Client: The target is a Cro/C1-type helix-turn-helix DNA-binding domain protein from Leptospira: MSLSIVKQEVITAIREEVKRRGLSIRGIVDISDLSYTQIQKIIFEDHPNVSLDSLLTLCEALRIPYGLYIKNKKT

The starting binder is a nanobody, numbered sequentially along its chain: QVQLVESGGGSVQAGGSLRLSCAASGSTSSIFIMGWYRQAPGKQRELVAAITDGGNTRYADFVKGRFTISRDNAKNTVYLQMNSLKPEDTAVYYCKADTLGSRPIFGDNYYWGQGTQVTVSS

Predicted starting complex, target first:
Amino acid sequence: MSLSIVKQEVITAIREEVKRRGLSIRGIVDISDLSYTQIQKIIFEDHPNVSLDSLLTLCEALRIPYGLYIKNKKT
Amino acid sequence: QVQLVESGGGSVQAGGSLRLSCAASGSTSSIFIMGWYRQAPGKQRELVAAITDGGNTRYADFVKGRFTISRDNAKNTVYLQMNSLKPEDTAVYYCKADTLGSRPIFGDNYYWGQGTQVTVSS
């Protein structure tokens, strides 16, 4: 799974939370370290140029749970 | 699936106004974003405006307050009010709808309309 696909899964989760809670972009800016422009990109762009670190930090601000692991091929 | 039908295009003189409409049908409950893109001959398709089902909006810089996007969720319809039109706005305008509930690893989940011509003469 490429990094681009992983980022899109995280973006989808963020968009679902925005929809579920009816969040405004300004409201998200107020609770996060991201700029208005970065949050607009996450909400609206196909394949935005944002780092995975920024996306996961936004998940933490929105209280979206996530976990990371590296698969062990010796099973 | 989702079908999109644009209307409201046509010819207008510079300084005039048009209102574009795009009605969605089919599996519309999953639609999160609706918006407008445009493409002039020989140019790449570009965003004009987009809106979420919760009312968050994005406008391209060239819009400069001349266009307003709005959405009627009950009708699954998005509108683009285009004021102060310029010859540079001449293009085919396409409606786009982005859906939620699909995983990105299987590709994008969005749909395009057939487009409506907007022609602005000087």

How does it sit?

Consultant: All structures and binding effects here are model predictions, not experimental findings. The binder's Ile33 in CDR1 and Ala50, Thr52 and Arg58 in CDR2 gather around the target's Phe44. Binder Phe32 and Leu100 lie against the helix carrying target Arg15 and Lys19, while CDR3 reaches toward target Ile5, Gln8 and Glu9. Salt bridges join the binder's Asp53, Arg58, Lys96 and Arg103 to the target's Lys19, Glu45, Asp46 and Glu9, respectively.

Client: Take Ile51→Met in CDR2 and Tyr110→Asn in CDR3, where the old residues graze target Phe44 and Asp46. Are they predicted to undermine what the start does well?

Consultant: Yes, severely, and no reliable binding pose emerges. Such marginal contacts don't explain the loss, though either residue might support its loop's shape.

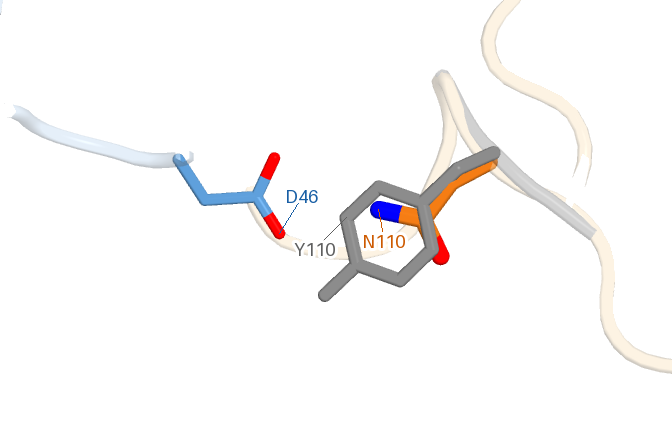
Tyr110→Asn overlaid on the earlier pose near target Asp46, with the old side chain gray, the new one orange and target residues blue. The close-ups each come from a single predicted structure, whose polar contacts are dashed; the text counts only contacts that most of the models share.

Client: Is predicted binding better with Phe32→Ala, Ile33→Leu, Ile105→Leu and Tyr110→Arg? Phe32 rests on target Arg15, Lys19 and Ile43, Ile33 on Phe44 and Ile105 on Ile5, while Tyr110 brushes Asp46.

Consultant: No, far worse, with no dependable placement. Alanine removes a broad aromatic surface, a plausible cost, but the other mutations may contribute.

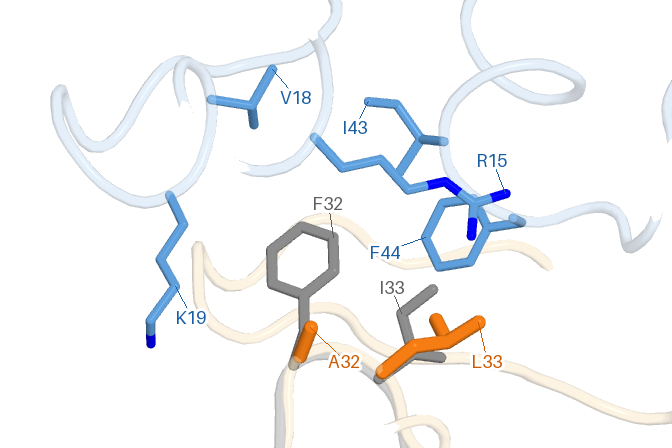
Phe32→Ala and Ile33→Leu overlaid on the earlier pose by target Arg15, Lys19, Ile43 and Phe44.

Client: Binder Ile33 and Ala50 touch target Phe44, Asn56 hydrogen-bonds to the target backbone at Leu23 and Ile25, and Arg103 pairs with Glu9. Quick question: do Ile33→Leu, Ala50→Pro, Asn56→His and Arg103→Tyr raise predicted binding?

Consultant: No, it falls sharply and the pose is uncertain. Proline may distort the binder's strand, and histidine may not fit where asparagine meets the backbone.

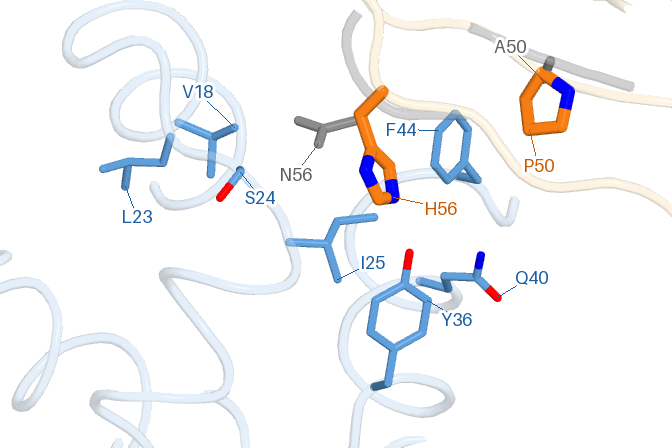
Asn56→His and Ala50→Pro overlaid on the earlier pose near target Leu23, Ile25 and Phe44.

Client: Does a design with Phe32→Trp, Ala50→Asp, Ser102→Asp and Asp108→Tyr retain less predicted affinity? Phe32 meets target Arg15, Lys19 and Ile43, and Ala50 meets Phe44. In CDR3, Ser102 has no lasting contact and Asp108 skims target His47.

Consultant: Yes, much less, and it finds no convincing pose. Burying a charge against target Phe44 is probably costly, and tryptophan may crowd the helix.

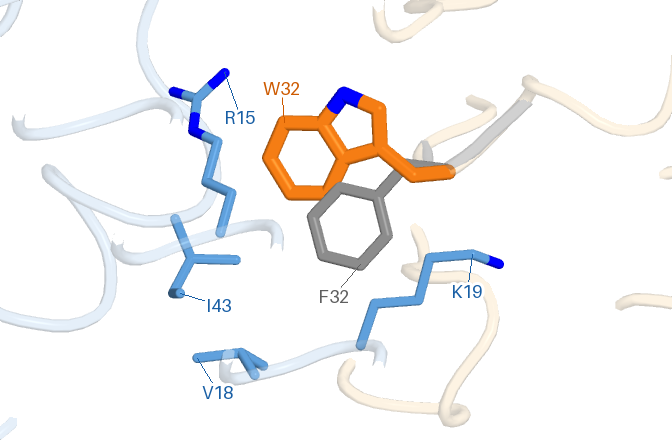
Phe32→Trp overlaid on the earlier pose among target Arg15, Val18, Lys19 and Ile43.

Client: CDR1's Ile31 grazes target Lys19, and Asn56 bonds to the target backbone beside Ser24. Do Ile31→Asp and Asn56→Ile undermine the predicted binding?

Consultant: Yes, badly, leaving the placement unresolved. Isoleucine's side chain cannot hydrogen-bond, which may matter here, although its effect can't be separated from that of Asp31.

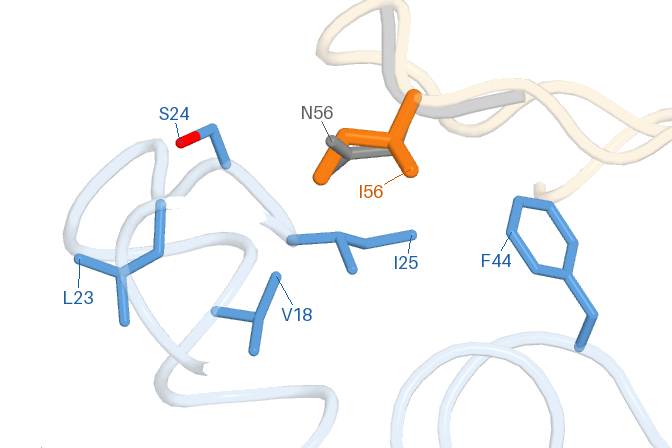
Asn56→Ile overlaid on the earlier pose beside target Leu23, Ser24 and Ile25.

Client: Is the binder expected to do better with Asn56→Arg and Tyr110→Arg? These replace the same backbone-bonding asparagine and the tyrosine at the edge of target Asp46.

Consultant: No, far worse, again without a trustworthy pose. Arginine can donate hydrogen bonds but may be too long for position 56. The start remains the current lead.

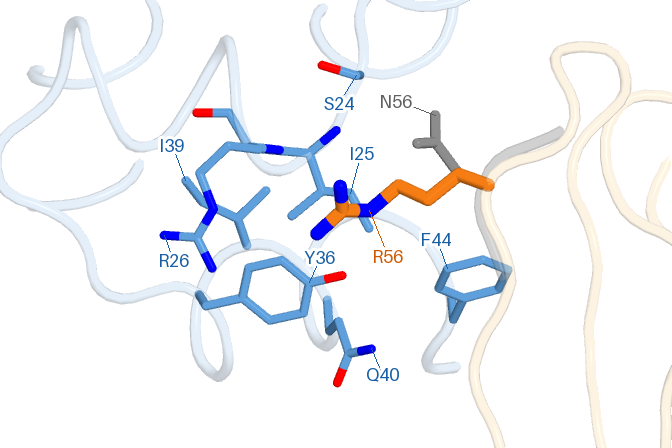
Asn56→Arg overlaid on the earlier pose near target Ser24, Ile25 and Tyr36.

Client: Do Asn56→Asp and Arg58→Leu make predicted binding go up? Asn56 bonds to the backbone of target Leu23 and Ile25. Arg58 lies along target Gln40 and Phe44 and pairs with Glu45.

Consultant: Yes, it goes up, and this becomes the current lead. Asp56 keeps the bond to target Ile25, and Leu58 covers Gln40 and Phe44 without the salt bridge. Binder Phe32 gains target Val18, and Tyr110 hydrogen-bonds to Asp46. Aspartate probably suits the backbone by keeping asparagine's size, and leucine suits an aromatic neighbor, but neither earns sole credit.

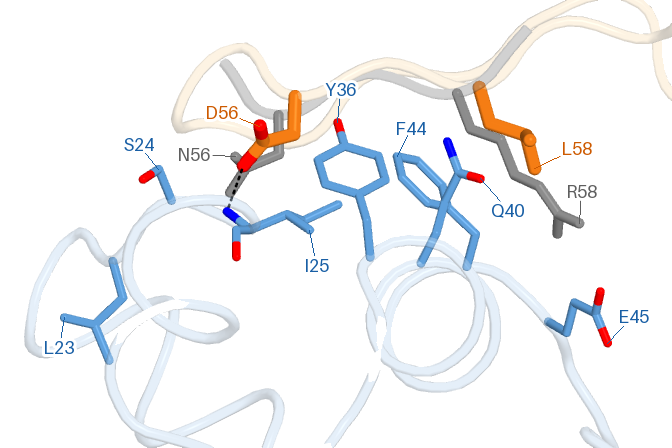
Asn56→Asp and Arg58→Leu with target Ile25, Gln40, Phe44 and Glu45.

Client: Does adding Ile51→Glu, Asp53→Trp, Ile105→Arg and Phe106→Trp leave less predicted affinity? Asp53 pairs with target Lys19, Ile51 brushes Phe44, Ile105 brushes Ile5 and Glu9, and Phe106 has no steady partner.

Consultant: Yes, far less. Trp53 leans on target Lys19, Glu51 still only brushes Phe44, and Arg105 and Trp106 hold nothing. Binder Thr57 loses its backbone bond to target Gln40. Giving up the salt bridge is one likely cost.

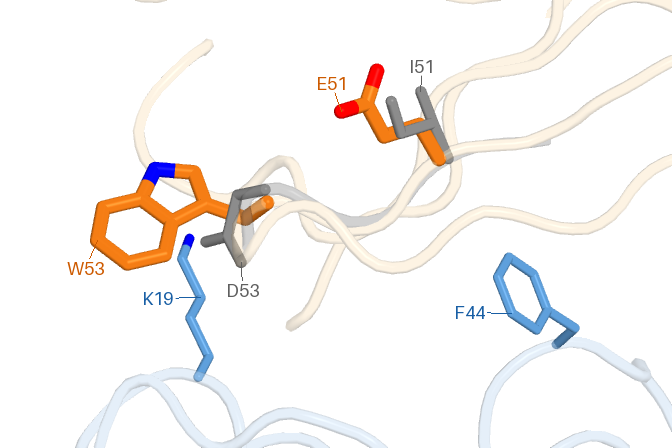
Asp53→Trp and Ile51→Glu beside target Lys19 and Phe44.

Client: Are Asp53→Tyr and Asp56→Met predicted to undermine the current lead? They replace the partners of target Lys19 and the Ile25 backbone.

Consultant: Yes, heavily. Tyr53 rests on target Lys19, and Met56 spreads over Ser24, Ile25, Ile43 and Phe44, but both polar links vanish. So do binder Thr57's bond to target Gln40 and Tyr110's to Asp46. Extra nonpolar contact apparently cannot replace them.

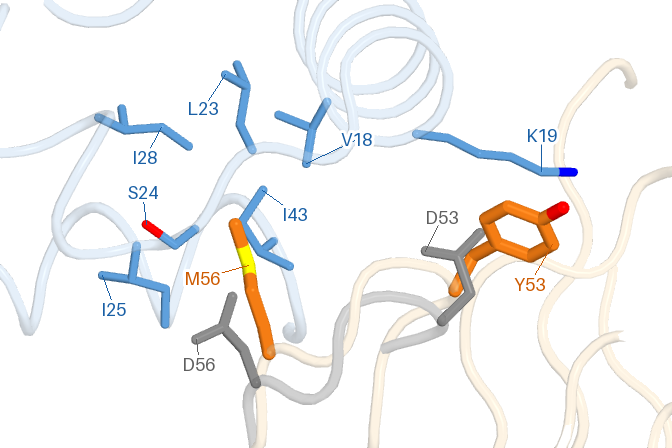
Asp56→Met and Asp53→Tyr near target Lys19, Ile25 and Ile43.

Client: Binder Gly54 in CDR2 and Ser102, Phe106 and Asp108 in CDR3 have no steady target contacts. Is predicted binding better with Gly54→Ala, Ser102→Gly, Phe106→Tyr and Asp108→Ser?

Consultant: Yes, better, and all four carry forward into the current lead. Ala54 skims target Gly22, Leu23 and Ser24, Ser108 skims Arg15, and the others stay clear. Those faint contacts don't explain the gain, which might come from loop shape.

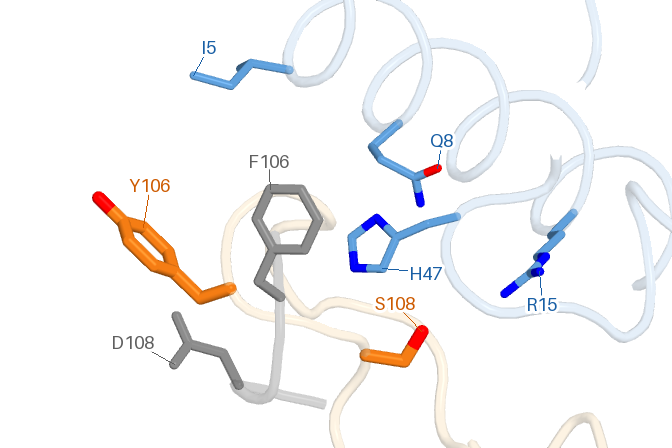
Phe106→Tyr and Asp108→Ser with target Ile5, Gln8, Arg15 and His47.

Client: Do Ile33→Ser, Ala50→Val, Leu58→Val and Ile105→Phe raise predicted binding? The first three positions surround target Phe44, with Ile33 also on Ile43 and Leu58 on Gln40. Ile105 now has no stable contact.

Consultant: No, it drops steeply, and no pose is well supported. Shortening two side chains while enlarging another probably spoils the fit around target Phe44.

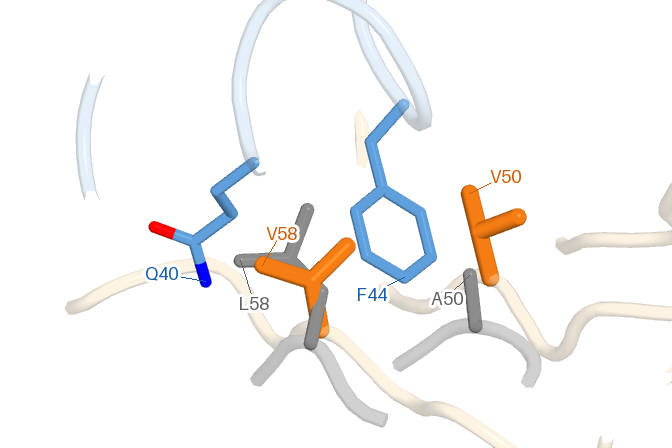
Leu58→Val and Ala50→Val near target Gln40 and Phe44.

Client: Is less affinity expected with Ala50→Met, Thr52→Phe, Lys96→His and Tyr110→His? Ala50 and Thr52 touch target Phe44, while Lys96 now grazes Asp46 and Tyr110 hydrogen-bonds to it.

Consultant: Yes, less. Met50 keeps target Phe44, Phe52 adds Val18 and Ile43, and His110 keeps the bond, though His96 loses contact. Binder Phe32 loses target Val18 and Leu58 loses Gln40, suggesting that the added bulk displaces useful neighbors.

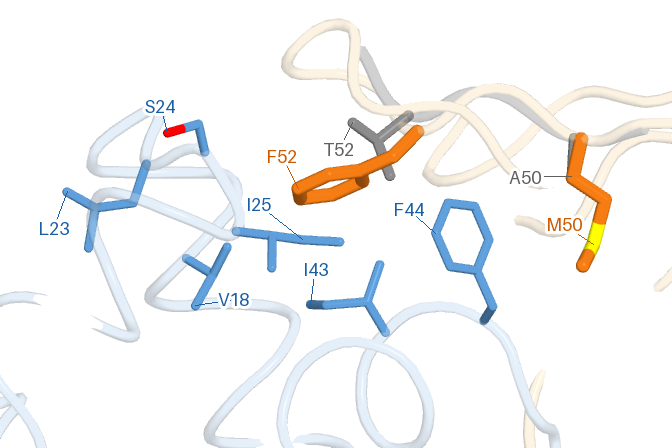
Thr52→Phe and Ala50→Met against target Val18, Ile43 and Phe44.

Client: Do Asp56→Thr, Thr57→Ser, Gly101→Tyr and Ile105→Leu undermine the lead's predicted binding? Asp56 holds the target's Ile25 backbone, Thr57 lightly meets Gln40 and Phe44, Gly101 grazes Glu16, and Ile105 is free.

Consultant: Yes, greatly. Thr56 touches target Ile25 without the hydrogen bond, Ser57 only brushes Phe44, and Tyr101 and Leu105 find no partner. Binder Ser29 also loses a backbone bond to target Lys19. Being small and polar seems insufficient at position 56.

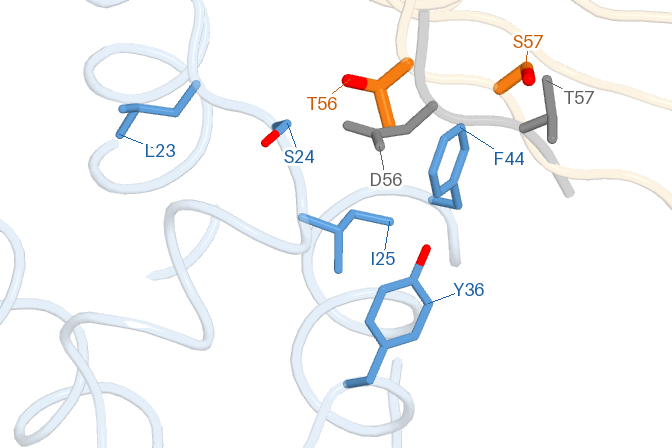
Asp56→Thr and Thr57→Ser near target Ser24, Ile25 and Phe44.

Client: Is modelled binding better with Phe32→Val, Ala50→Asp, Ala54→Ser and Leu100→Tyr? Phe32 and Leu100 together cover target Arg15, Glu16, Val18, Lys19 and Ile43. Ala50 meets Phe44, and Ala54 skims the Gly22 loop.

Consultant: No, much worse, with no credible pose. Both residues covering the helix change shape, and a charge again faces target Phe44. Either could be responsible.

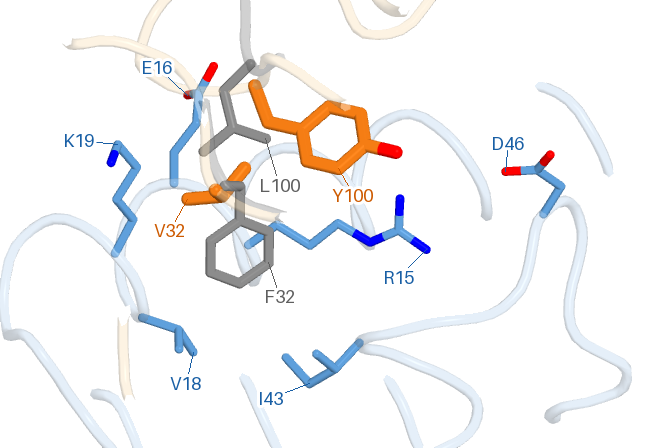
Leu100→Tyr and Phe32→Val overlaid on the earlier pose by target Arg15, Glu16 and Lys19.

Client: Do Leu58→Met, Asp98→Leu, Pro104→Gly and Tyr110→Asp increase predicted binding? Leu58 covers target Gln40 and Phe44, and Pro104 grazes Glu9. Asp98 sits near the like-charged target Asp46, to which Tyr110 bonds.

Consultant: Yes, it rises, making this the current lead. Met58 extends to target Glu45 and Leu98 brushes Arg15. The backbones of binder Gly102 and Gly104 now bond to target Glu16, and Ile105 settles on Gln8 and Glu9. Replacing proline frees a backbone NH and may let CDR3 rearrange. Asp110 brings a new like charge beside target Asp46, so not every mutation necessarily helps.

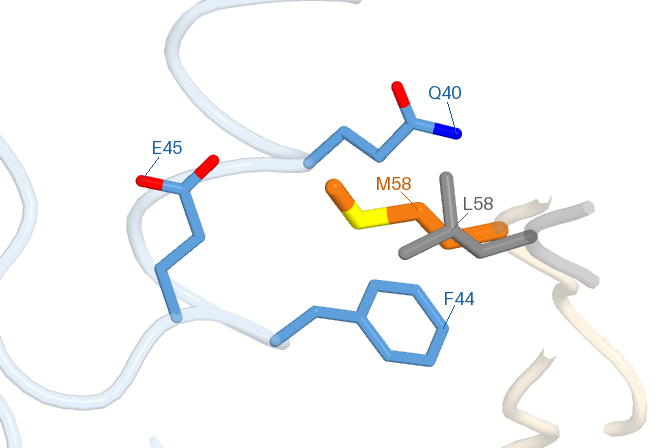
Leu58→Met beside target Gln40, Phe44 and Glu45.

Client: Does a design with Ser30→Gly and Asn109→Tyr retain less predicted affinity? CDR1's Ser30 just reaches target Lys19, and CDR3's Asn109 has no regular contact.

Consultant: No, about the same, so the lead stands. Gly30 still grazes target Lys19 and Tyr109 stays clear. Neither side chain seems to contribute much.

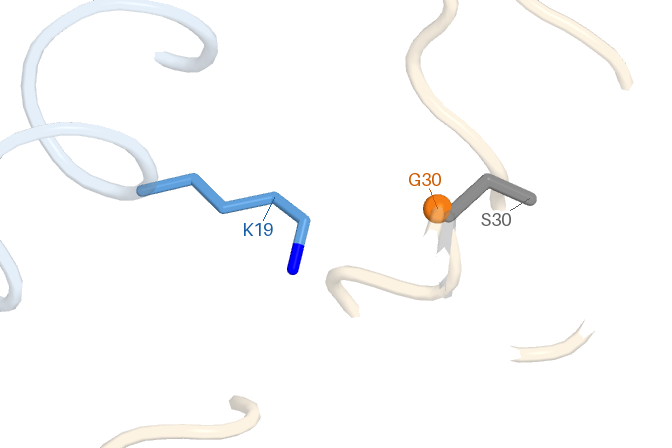
Ser30→Gly near target Lys19.

Client: Are Asp56→Asn and Met58→Ala expected to undermine the lead? Asp56 bonds to target Ile25, and Met58 spans Gln40, Phe44 and Glu45.

Consultant: Yes, they weaken it. Asn56 bonds to the backbone of target Leu23 and Ile25, while Ala58 keeps Gln40 and Phe44 but not Glu45. Binder Ile31 and Gly104 lose backbone bonds to target Lys19 and Glu16. Alanine may cover too little, or aspartate may be preferable at 56.

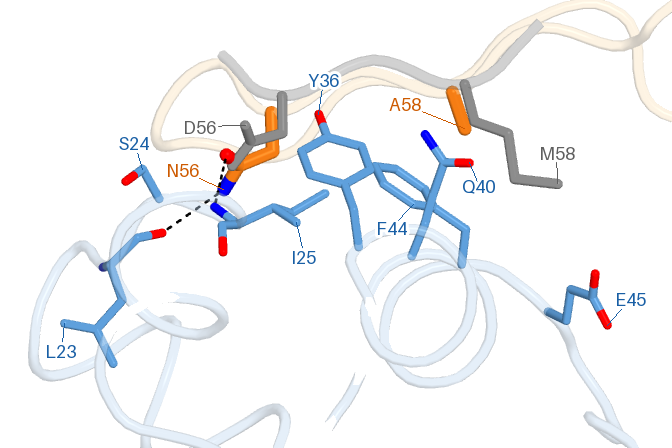
Asp56→Asn and Met58→Ala with target Leu23, Ile25, Gln40 and Phe44.

Client: Is predicted binding better with Met58→Leu and Asn109→Tyr? Met58 has those same target contacts, and Asn109 has no steady ones.

Consultant: No, about the same, and the lead is kept. Leu58 holds target Gln40 and Phe44 but not Glu45, and Tyr109 stays clear. Since Tyr109 also looks neutral alongside Gly30, leucine and methionine appear interchangeable. That points to the CDR3 mutations as the source of the gain that came with Met58.

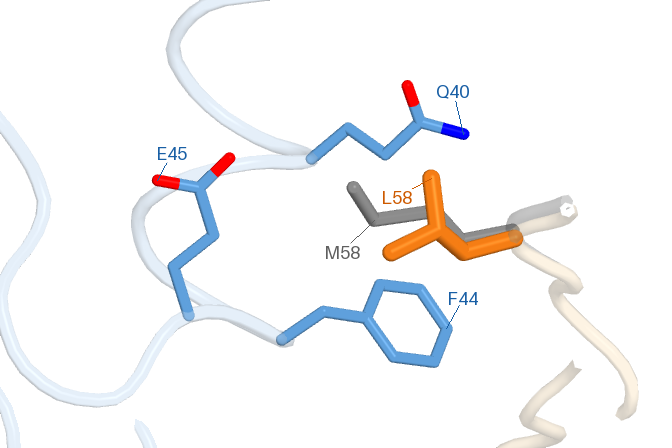
Met58→Leu beside target Gln40, Phe44 and Glu45.

Client: Do Met58→Leu, Arg103→Asp, Gly104→Tyr and Ser108→Gly raise predicted binding? Met58 spans target Gln40, Phe44 and Glu45, the backbones of Arg103 and Gly104 bond to Glu16, and Ser108 grazes Thr12.

Consultant: No, it is far weaker. Leu58 keeps target Gln40 and Phe44, Tyr104 merely brushes Glu9, and Asp103 and Gly108 have no lasting contact. CDR3's backbone bonds to target Glu16 disappear, along with Ile105's hold on Gln8 and Glu9. With Leu58 tolerated elsewhere, the likely causes are an acid near the target's glutamates and the loss of a flexible glycine.

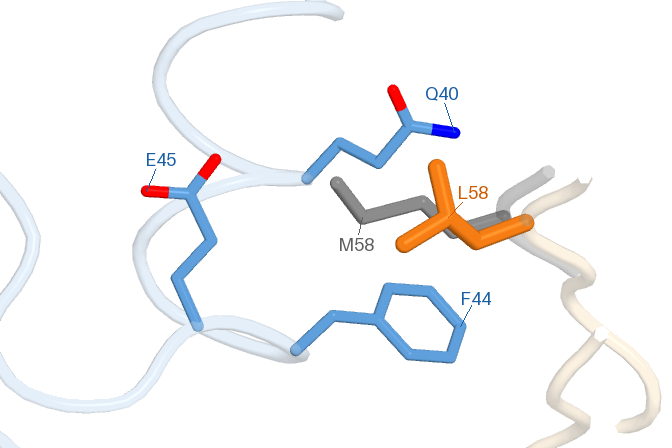
Met58→Leu with target Gln40, Phe44 and Glu45.

Client: Which design is best overall?

Consultant: The current lead, which carries Gly54→Ala, Asn56→Asp, Arg58→Met, Asp98→Leu, Ser102→Gly, Pro104→Gly, Phe106→Tyr, Asp108→Ser and Tyr110→Asp. It is predicted to bind far better than the start, with a confidently modelled interface.

Its sequence is: QVQLVESGGGSVQAGGSLRLSCAASGSTSSIFIMGWYRQAPGKQRELVAAITDAGDTMYADFVKGRFTISRDNAKNTVYLQMNSLKPEDTAVYYCKALTLGGRGIYGSNDYWGQGTQVTVSS

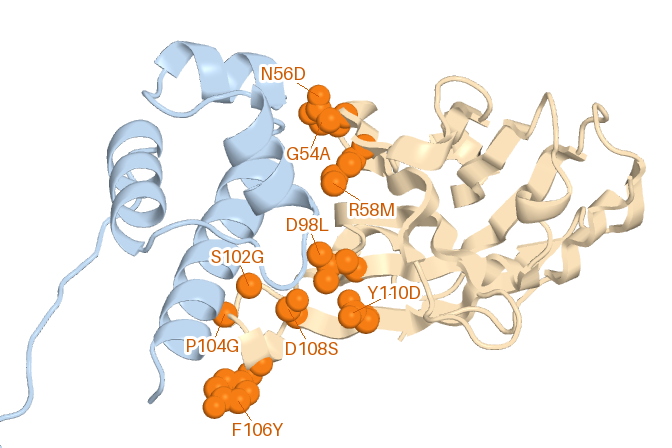
The whole final complex, with the target pale blue, the binder pale orange and side chains that differ from the start as orange spheres.

Client: What does this target want from a binder?

Consultant: The predictions favor a snug, uncharged surface around target Phe44, made of binder Ile33, small Ala50 and Thr52, and leucine or methionine at 58. Along the target helix from Arg15 to Lys19, they favor hydrophobic Phe32 and Leu100, with Asp53 pairing with Lys19. Binder position 56 seems to need a short hydrogen-bonding side chain for the target's Ile25 backbone, with aspartate in the best design. In CDR3, the favored Gly102, Arg103 and Gly104 offer their backbone to target Glu16.

Most mutations come in groups, so individual preferences are inferences. The predictions argue against charge or bulk at binder position 50, replacing Phe32, aromatics at 53, long or nonpolar side chains at 56, and an acid at 103 together with a bulky residue at 104.